# Reading a Helical Binder Against a CH Domain, One Mutation at a Time

The target is a calponin-homology (CH) domain-containing protein from Euteleostomi.

Target sequence: MIYTDWANHYLAKSGCPRLIKDLTQDIADGVLLAEIIQIIANEKVEDINSCPRSQSQMIENVDACLSFLEARGVNVQGLSSEEIWNGNLKTILGLFFNLSRYKQQQQQQQQYYQSLLELQQQVTHQATGAATTSHHKTQDMQSRSSIQ

Starting binder, the first reference: DDKKEKKDEKTDEYKEIIELLLKFAKYLLKDLEEAIEELKKAGGEDEEEVEELIEEIREILDDLYELAEEIIELIQEMAEQ

This is the structural model for those sequences.
């Protein structure tokens, strides 16, 4: 099943003892899904019940995952937590496609931000002095994140 | 006929999933083209940037390969029903 290996790559890399054997069954309670999202986003997903015992608790977990993703600009339109809990393949594939795109965007954003920092430093040095403009890319690291 | 209607519904489900996976492949092909253009611009001077772009391209190709395998499997399943 597509996305099974993709998700297990991150679960294994993080040291998670649980891996996906059946994508639609194993994410239905929202617990493993939340773990995958936390690894991808490097951020905790709040309000997850780690031991859900009812359908409503499982659906609440999936809702929390979808809300977390929506707050970060991931497209969750048409993704029903009830359909995910039910193992609807089309909905689950859409979820994982959007999640994989989010991960790729996170990587591209880091690269873009690094490039922007280099340009920002170049502009600053040109405004203050010309003699030092040529060698900025070697130092500036990813220490500055959000502004430009 | 009930039997024919259920087979037609099953076939429609396969076609919908195949169409979705083909849409995913179109997005990944666009991402691949963009990553290749960025690699060409990098020029080889920044080894770290080149390495990151190569890894991104490898991940996209792996995803495309897995999509193709899934689509083929669904077509075979649809043909066998």
């Amino acid at each position: 099943m597509i996305y099974t290996d993709w998700a297990n790559h991150y679960l294994a890399k993080s040291g998670c003892p649980r891996l996906i054997k059946d994508l639609t069954q194993d994410i239905a309670d929202g617990v493993l899904l939340a773990e995958i999202i936390q690894i991808i986003a490097n951020e905790k997903v709040e309000d997850i019940n780690s031991c859900p015992r009812s359908q409503s608790q499982m659906i609440e977990n999936v809702d929390a995952c979808l809300s977390f993703l929506e707050a970060r600009g991931v497209n969750v339109q048409g993704l029903s937590s009830e359909e995910i809990w039910n193992g609807n393949l089309k909905t689950i594939l859409g979820l994982f496609f959007n999640l994989s795109r989010y991960k790729q965007q996170q990587q591209q954003q880091q690269q873009y931000y690094q490039s922007l920092l280099e340009l920002q430093q170049q502009v600053t040095h040109q405004a203050t002095g010309a003699a030092t403009t040529s060698h900025h890319k070697t130092q500036d690291m990813q220490s500055r994140s959000s502004i430009q | 006929d009930d039997k024919k209607e259920k087979k037609d519904e099953k076939t429609d489900e396969y076609k919908e999933i195949i169409e979705l996976l083909l849409k995913f492949a179109k997005y990944l092909l666009k991402d691949l083209e963009e990553a290749i253009e960025e690699l060409k611009k990098a020029g080889g001077e920044d080894e770290e940037e080149v390495e990151e772009l190569i890894e991104e391209i490898r991940e996209i190709l792996d995803d495309l390969y897995e999509l193709a395998e899934e689509i083929i499997e669904l077509i075979q399943e649809m043909a066998e029903q």

Every structure and every outcome discussed here is computed, not measured at the bench.

## Trial 1: F24V, E52D, E66D

The variant carrying F24V, E52D and E66D behaves, in the prediction, as a binder equivalent to the reference. The reference therefore stays as it is.

F24 sits on the binder's helix 1 and packs against the target's L93 and F97. V24 keeps F97 but trades L93 for the target's Y3, as the whole binder shifts slightly. On helix 2, E52 has only a marginal contact with the target's Q111, and D52 loses it. E66 lies near the target's D5, an unfavorable pairing of like charges that D66 preserves. E70 gains an H-bond to the backbone of the target's I2. One plausible reading is that these small gains and losses cancel, but with three mutations together no single one can be judged.

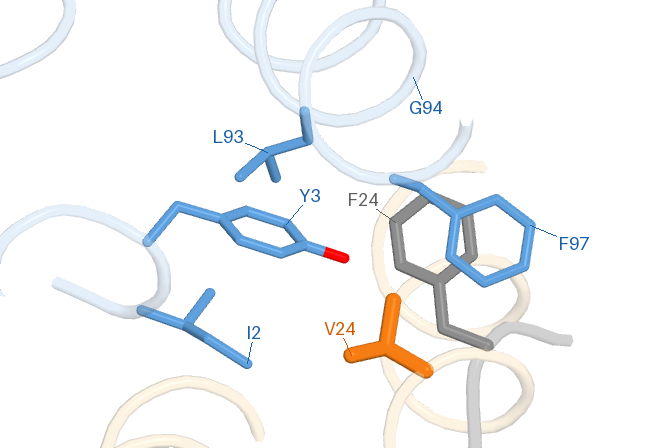
Close-up of F24V with the target's I2, Y3, L93, G94 and F97; the old side chain is gray, the new one orange and the target's residues blue. Here and below, any dashes link polar atoms that lie close in one sampled model; the text counts only contacts that most of the models share.

## Trial 2: L21F

Here's my read on L21F: probably a gain in predicted affinity. The mutation is carried forward, and the reference now has F21.

Position 21 is on helix 1. L21 only grazes the target's L93, whereas F21 packs on both L93 and I2. The binder resettles, and its neighbors benefit: F24 adds a contact with the target's G94, and L28 now packs on F97. There is a cost, since E16 loses its salt bridge with the target's K90. The likely reason for the net gain is size: a large aromatic side chain covers more of this greasy surface than leucine does.

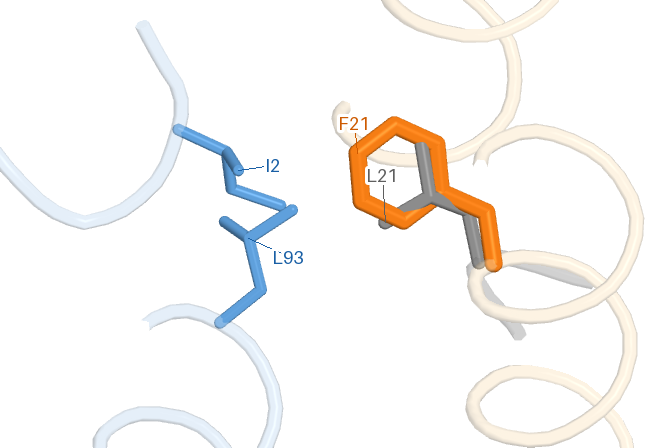
Close-up of L21F with the target's I2 and L93.

## Trial 3: E56D

Given E56D, the model would expect binding that is unaltered. The reference keeps E56.

This residue is on helix 2, facing the target's Q108. E56 both H-bonds to Q108 and packs on it, and D56 does the same despite a modest shift of the binder. Aspartate has the same charge as glutamate and is one methylene shorter. A fair inference is that Q108, being polar and neutral, can be satisfied by either acid.

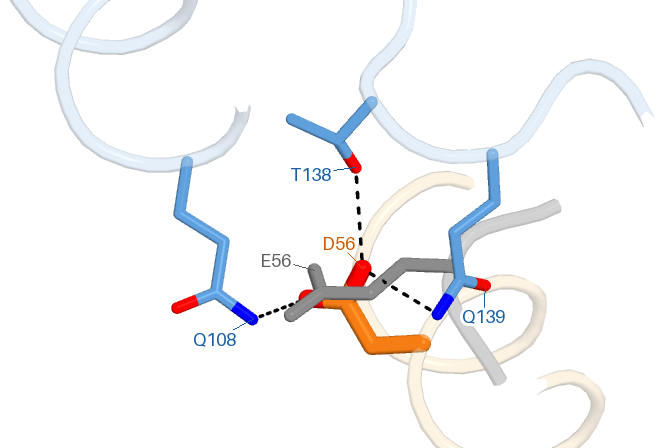
Close-up of E56D with the target's Q108, T138 and Q139.

## Trial 4: E16M

Predicted affinity for the target after E16M: sharply reduced. E16 stays in the reference.

E16 is near the start of the binding face of helix 1. Since L21F it makes only a light contact with the target's K90, yet replacing it leaves the model unable to place the binder with confidence. Methionine is uncharged, so it cannot offer K90 the opposite charge that glutamate does. That probably contributes, although such a slight contact does not account for so large a predicted loss.

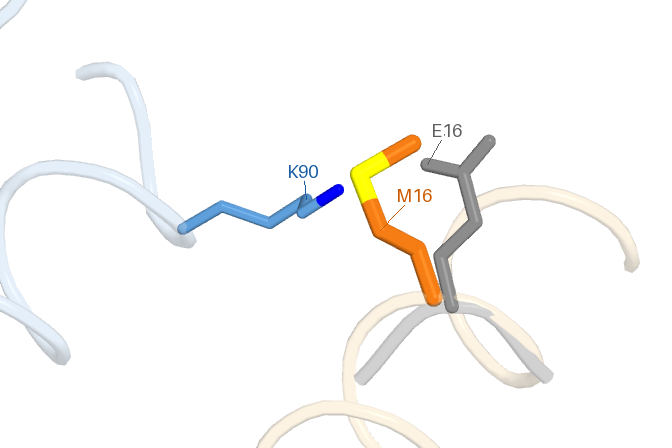
Close-up of E16M, with the variant laid onto the earlier design's pose, beside the target's K90.

## Trial 5: I17A

Variant I17A behaves as a badly compromised binder in the prediction. I17 is retained.

I17 is one residue further along helix 1 and packs on three target residues: L89, K90 and L93. With A17, the computed complex no longer settles into a reliable arrangement. The simplest inference is lost bulk: alanine keeps the helix but has too little side chain to cover the hydrophobic patch that isoleucine fills.

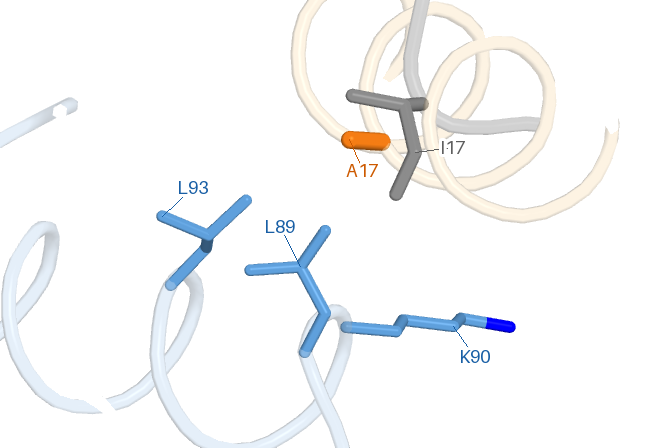
Close-up of I17A with the target's L89, K90 and L93.

## Trial 6: E66I

Here's my read on E66I: probably a large loss in predicted affinity. The reference goes on with E66.

E66 is on helix 2 and packs on the target's I2. On paper, isoleucine looks like a natural partner for another isoleucine, and it would also remove an acid from the neighborhood of the target's D5. The model nevertheless loses its confident placement of the binder. The contacts do not explain this. The lesson is a caution: a hydrophobic neighbor does not guarantee that a hydrophobic substitution will help.

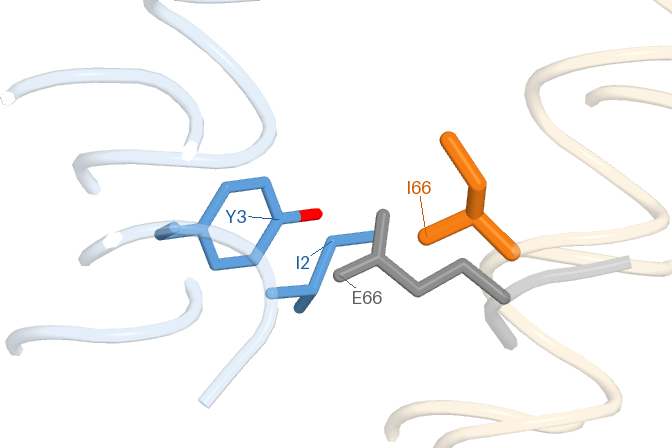
Close-up of E66I with the target's I2 and Y3.

## Trial 7: L20I

Given L20I, the model would expect binding that is diminished. L20 remains in the reference.

L20 lies on helix 1, where it packs on the target's K90 and L93. I20 touches the same two residues, so a list of its own contacts shows no difference. The change appears elsewhere, as the binder shifts: I17 gives up L93, E56 loses its H-bond to Q108, and E66 no longer packs on I2. Leucine and isoleucine are equally greasy but branch at different points, so the likely culprit is shape, not polarity.

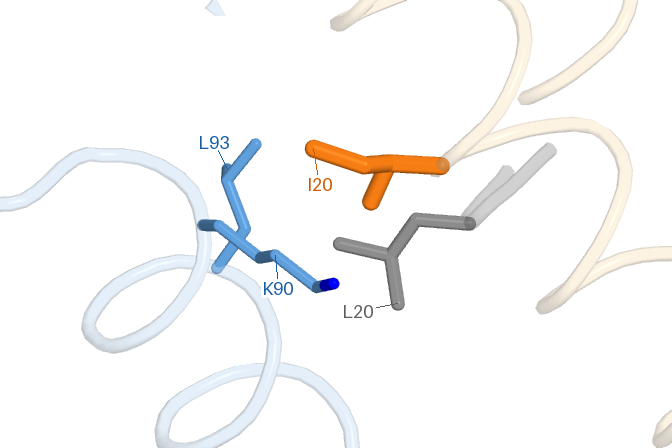
Close-up of L20I with the target's K90 and L93.

## Trial 8: K7R, E49M, E52N

Predicted affinity for the target after K7R, E49M and E52N: improved. All three mutations enter the reference.

K7, on helix 1, has no steady contact with the target, and neither does R7. The same is true of E49 and M49 on helix 2. The visible change is at position 52, also on helix 2. E52 packs on the target's Q111; N52 keeps that packing and adds an H-bond to S115. A neutral amide suits this polar, uncharged pair, which makes E52N the most readable candidate for the gain. It is not isolated, however, so the credit stays shared.

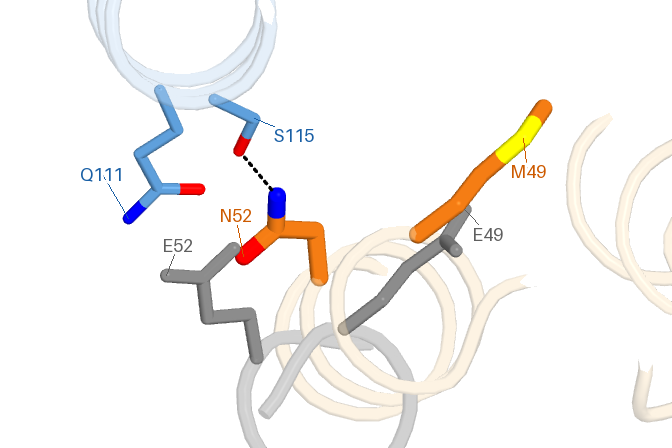
Close-up of E49M and E52N with the target's Q111 and S115.

## Trial 9: L28F, E56P, E70K

The variant with L28F, E56P and E70K behaves as a severely compromised binder in the prediction. None of the three is adopted.

In the reference, L28 on helix 1 packs on the target's F97. On helix 2, E56 packs on Q108, while E70 packs on I2 and H-bonds to its backbone. With all three replaced, no dependable pose emerges. Proline is a plausible contributor, because it disfavors the interior of a helix and position 56 is inside one. The trial cannot separate that effect from those of the other two mutations.

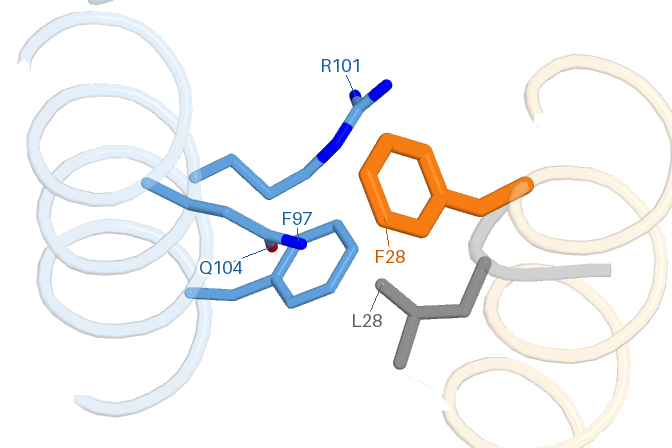
Close-up of L28F, with the variant laid onto the earlier design's pose, beside the target's F97, R101 and Q104.

## Trial 10: F24M, E48H, N52Q

Here's my read on F24M, E48H and N52Q together: probably a large loss in predicted affinity. The reference is unchanged.

F24 packs on the target's L93, G94 and F97 from helix 1. On helix 2, E48 packs on S115 but sits near the like-charged E118, and N52 packs on Q111 and H-bonds to S115. Once all three change, the model cannot settle on a pose. Losing the aromatic ring at position 24 may matter, since methionine is greasy but not aromatic. Again, the blame cannot be assigned to one mutation.

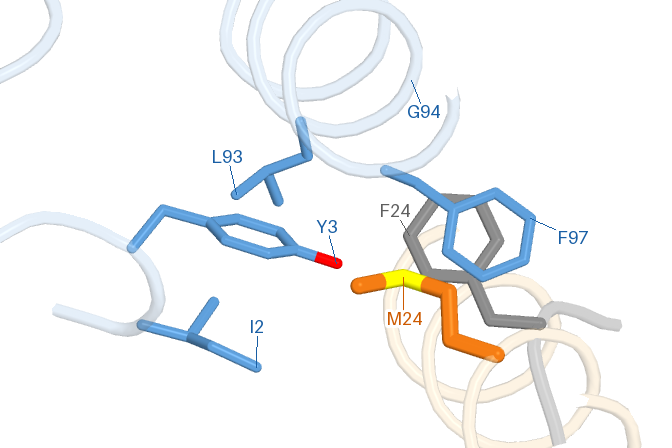
Close-up of F24M with the target's I2, Y3, L93, G94 and F97.

## Trial 11: I60L

Given I60L, the model would expect binding that is greatly diminished. I60 stays.

I60, on helix 2, has only a faint contact with the target's Q104, and L60 has none that lasts. Over on helix 1, F24 also loses its contact with G94. These are small changes beside a large predicted drop, and the contacts do not explain it fully. Even a residue at the margin of the interface can be costly to alter.

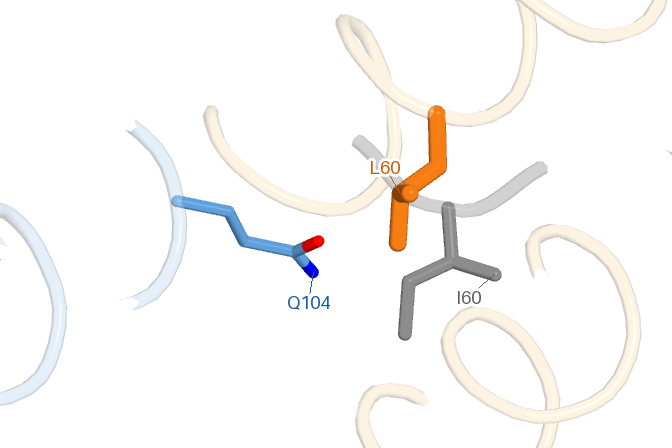
Close-up of I60L with the target's Q104.

## Trial 12: D31E

Predicted affinity for the target after D31E: strongly reduced. The reference keeps D31.

D31, on helix 1, forms a salt bridge with the target's R101. Glutamate carries the same negative charge, so charge alone would suggest a harmless swap, yet the confident pose disappears. The only plain difference is one extra methylene of length. That may upset the fit in this background, but the contacts offer no firm explanation.

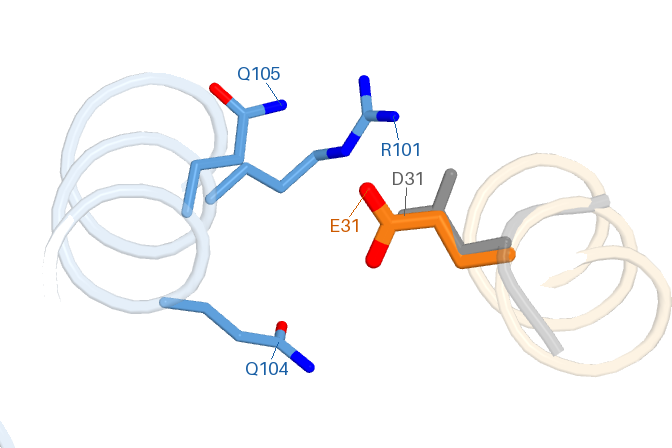
Close-up of D31E, with the variant laid onto the earlier design's pose, beside the target's R101, Q104 and Q105.

## Trial 13: E56H

Variant E56H behaves as an improved binder in the prediction. H56 becomes part of the reference.

Position 56 on helix 2 keeps its packing on the target's Q108 when glutamate becomes histidine. The new contact is elsewhere on the same helix, where D63 gains an H-bond to Q104. Since Q108 is neutral, a negative charge is probably not required opposite it, which fits the idea that this position is open to other polar side chains.

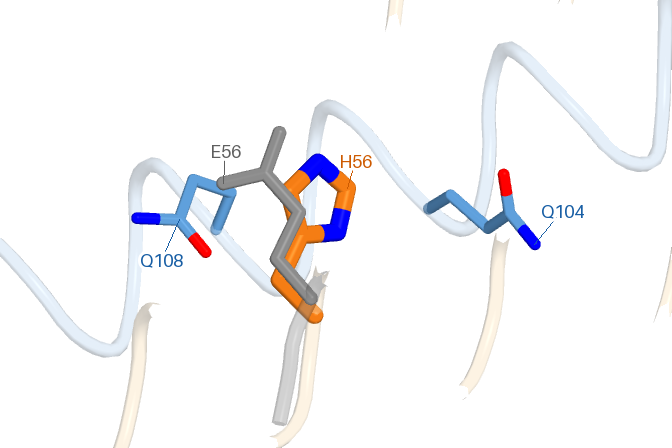
Close-up of E56H with the target's Q104 and Q108.

## Trial 14: E16R, F24Y, E48D, H56R

Here's my read on E16R, F24Y, E48D and H56R as a set: probably a large loss in predicted affinity. All four are dropped.

In the reference, E16 lightly touches the target's K90, F24 packs on L93, G94 and F97, E48 sits near the like-charged E118, and H56 packs on Q108. The combined variant has no pose the model trusts. E16R is an obvious suspect, because it sets a positive charge near a lysine. The other three mutations could also contribute, and nothing here separates them.

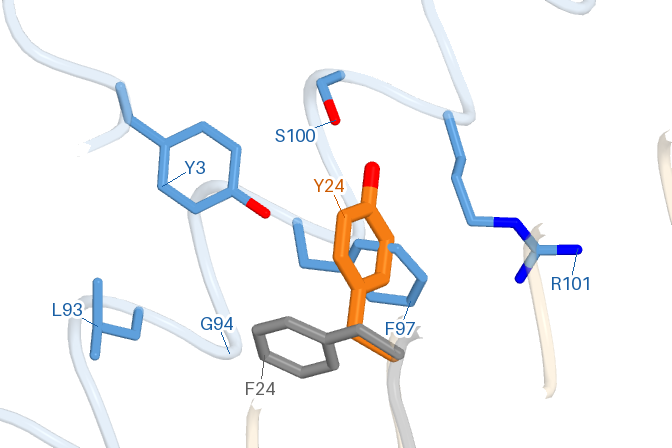
Close-up of F24Y, with the variant laid onto the earlier design's pose, beside the target's Y3, L93, G94, F97, S100 and R101.

## Trial 15: L28F

Given L28F, the model would expect binding that is much weaker. L28 remains.

This mutation appeared earlier in a group, and here it stands alone. L28 packs on the target's F97 from helix 1; with F28, the binder is no longer placed reliably. Phenylalanine is bulkier than leucine, so crowding is a reasonable inference. The contrast with L21F is instructive: the same substitution on the same helix can have opposite predicted effects at different positions.

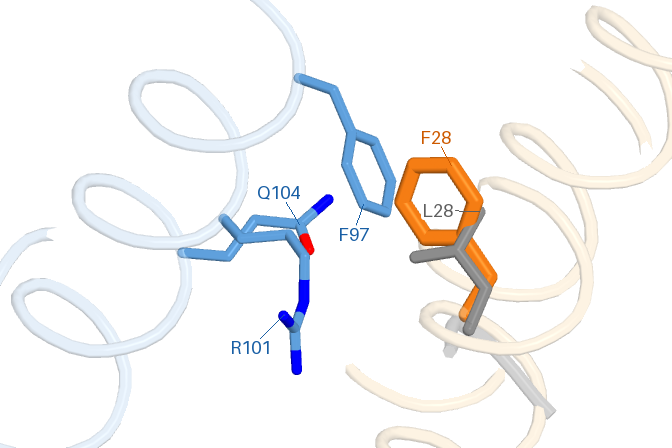
Close-up of L28F, with the variant laid onto the earlier design's pose, beside the target's F97, R101 and Q104.

## Trial 16: F21M

Predicted affinity for the target after F21M: heavily reduced. F21 stays in place.

F21 packs on the target's I2 and L93. Methionine is also hydrophobic, but it is flexible and has no ring, and the confident pose is lost with it. Together with the gain from L21F, this suggests that an aromatic side chain suits the position, not merely a greasy one.

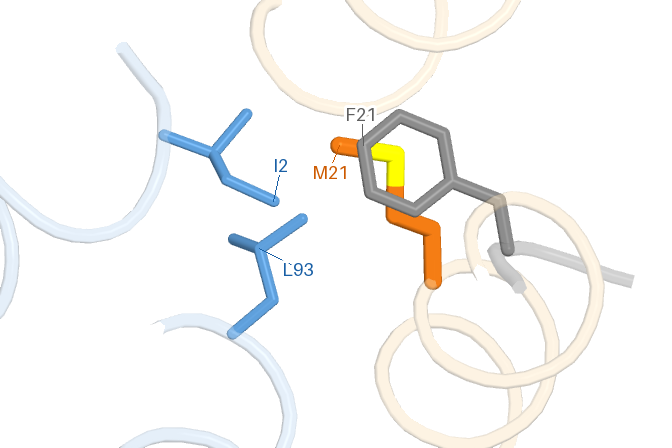
Close-up of F21M with the target's I2 and L93.

## Trial 17: F24L

Variant F24L behaves as a severely compromised binder in the prediction. The reference retains F24.

F24 packs on the target's L93, G94 and F97, and the model finds no reliable pose with L24. Leucine is smaller and lacks the ring, which probably leaves this patch less well covered. F24V cost nothing overall in the first trial, but it came with two other mutations and before F21 was present. The position may have become more demanding since then.

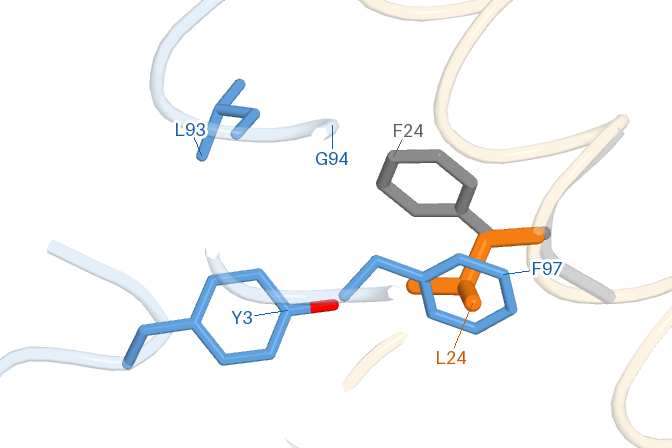
Close-up of F24L, with the variant laid onto the earlier design's pose, beside the target's Y3, L93, G94 and F97.

## Trial 18: D31E, A35L, E45S, H56N

Here's my read on D31E, A35L, E45S and H56N together: probably a gain in predicted affinity. All four are carried into the reference.

E31 keeps the salt bridge with the target's R101. L35, also on helix 1, brushes Q108 where A35 had no steady contact, and position 45, in the loop, touches nothing either way. N56 still packs on Q108 and adds H-bonds to Q104 and Q111; an amide plausibly suits these glutamines. As the binder shifts, Y27 packs on R101, E59 H-bonds to Q107, and D63 exchanges its H-bond with Q104 for a salt bridge with R101. M49 loses a contact with Y112. D31E did badly alone, so its effect seems to depend on context, and the gain belongs to the group.

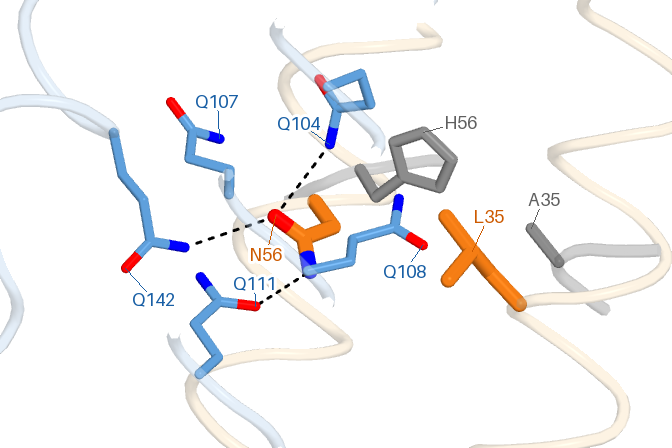
Close-up of A35L and H56N with the target's Q104, Q107, Q108, Q111 and Q142.

## The best design

The last reference is the best design overall, and it is predicted to be far better than the starting binder.

Final binder: DDKKEKRDEKTDEYKEIIELFLKFAKYLLKELEELIEELKKAGGSDEEMVENLIENIREILDDLYELAEEIIELIQEMAEQ

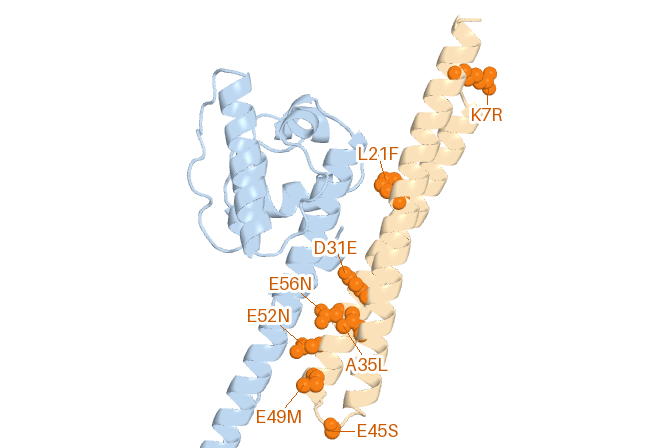
The whole final complex, with the target in pale blue, the binder in pale orange, and the side chains that differ from the start shown as orange spheres.

## What this target wants from a binder

The predictions favor a hydrophobic stripe along helix 1, made of I17, L20, F21, F24 and L28, set against the target's L89, L93, G94 and F97, with I2 alongside. Each position has its own preference. Position 17 needs more bulk than alanine. Position 20 prefers leucine to isoleucine. Position 21 favors phenylalanine over leucine or methionine. Position 24 favors phenylalanine over leucine, although valine was tolerated within an early group. Position 28 wants leucine, not phenylalanine.

Charge frames that stripe. Glutamate is favored at position 16, near the target's K90; methionine fails there, and arginine appears only in a failed group. An acid at position 31 pairs with R101, but the choice between aspartate and glutamate seems to depend on the surrounding residues.

Helix 2 meets a polar surface rich in glutamine. Position 56 accepts either acid and improves with histidine; asparagine there arrives within a winning group, as does asparagine at position 52. Both are promising, not proven. E66 is best left acidic, since isoleucine is predicted to be costly, and I60 is best left alone, even though the contacts explain neither result well.

What to avoid follows from this: trimming the hydrophobic stripe, adding bulk at position 28, and removing the acid near K90. Proline at position 56 is also a poor bet on general grounds, though it was tried only in company. Above all, the predictions favor testing mutations singly where possible, because similar side chains often part ways here.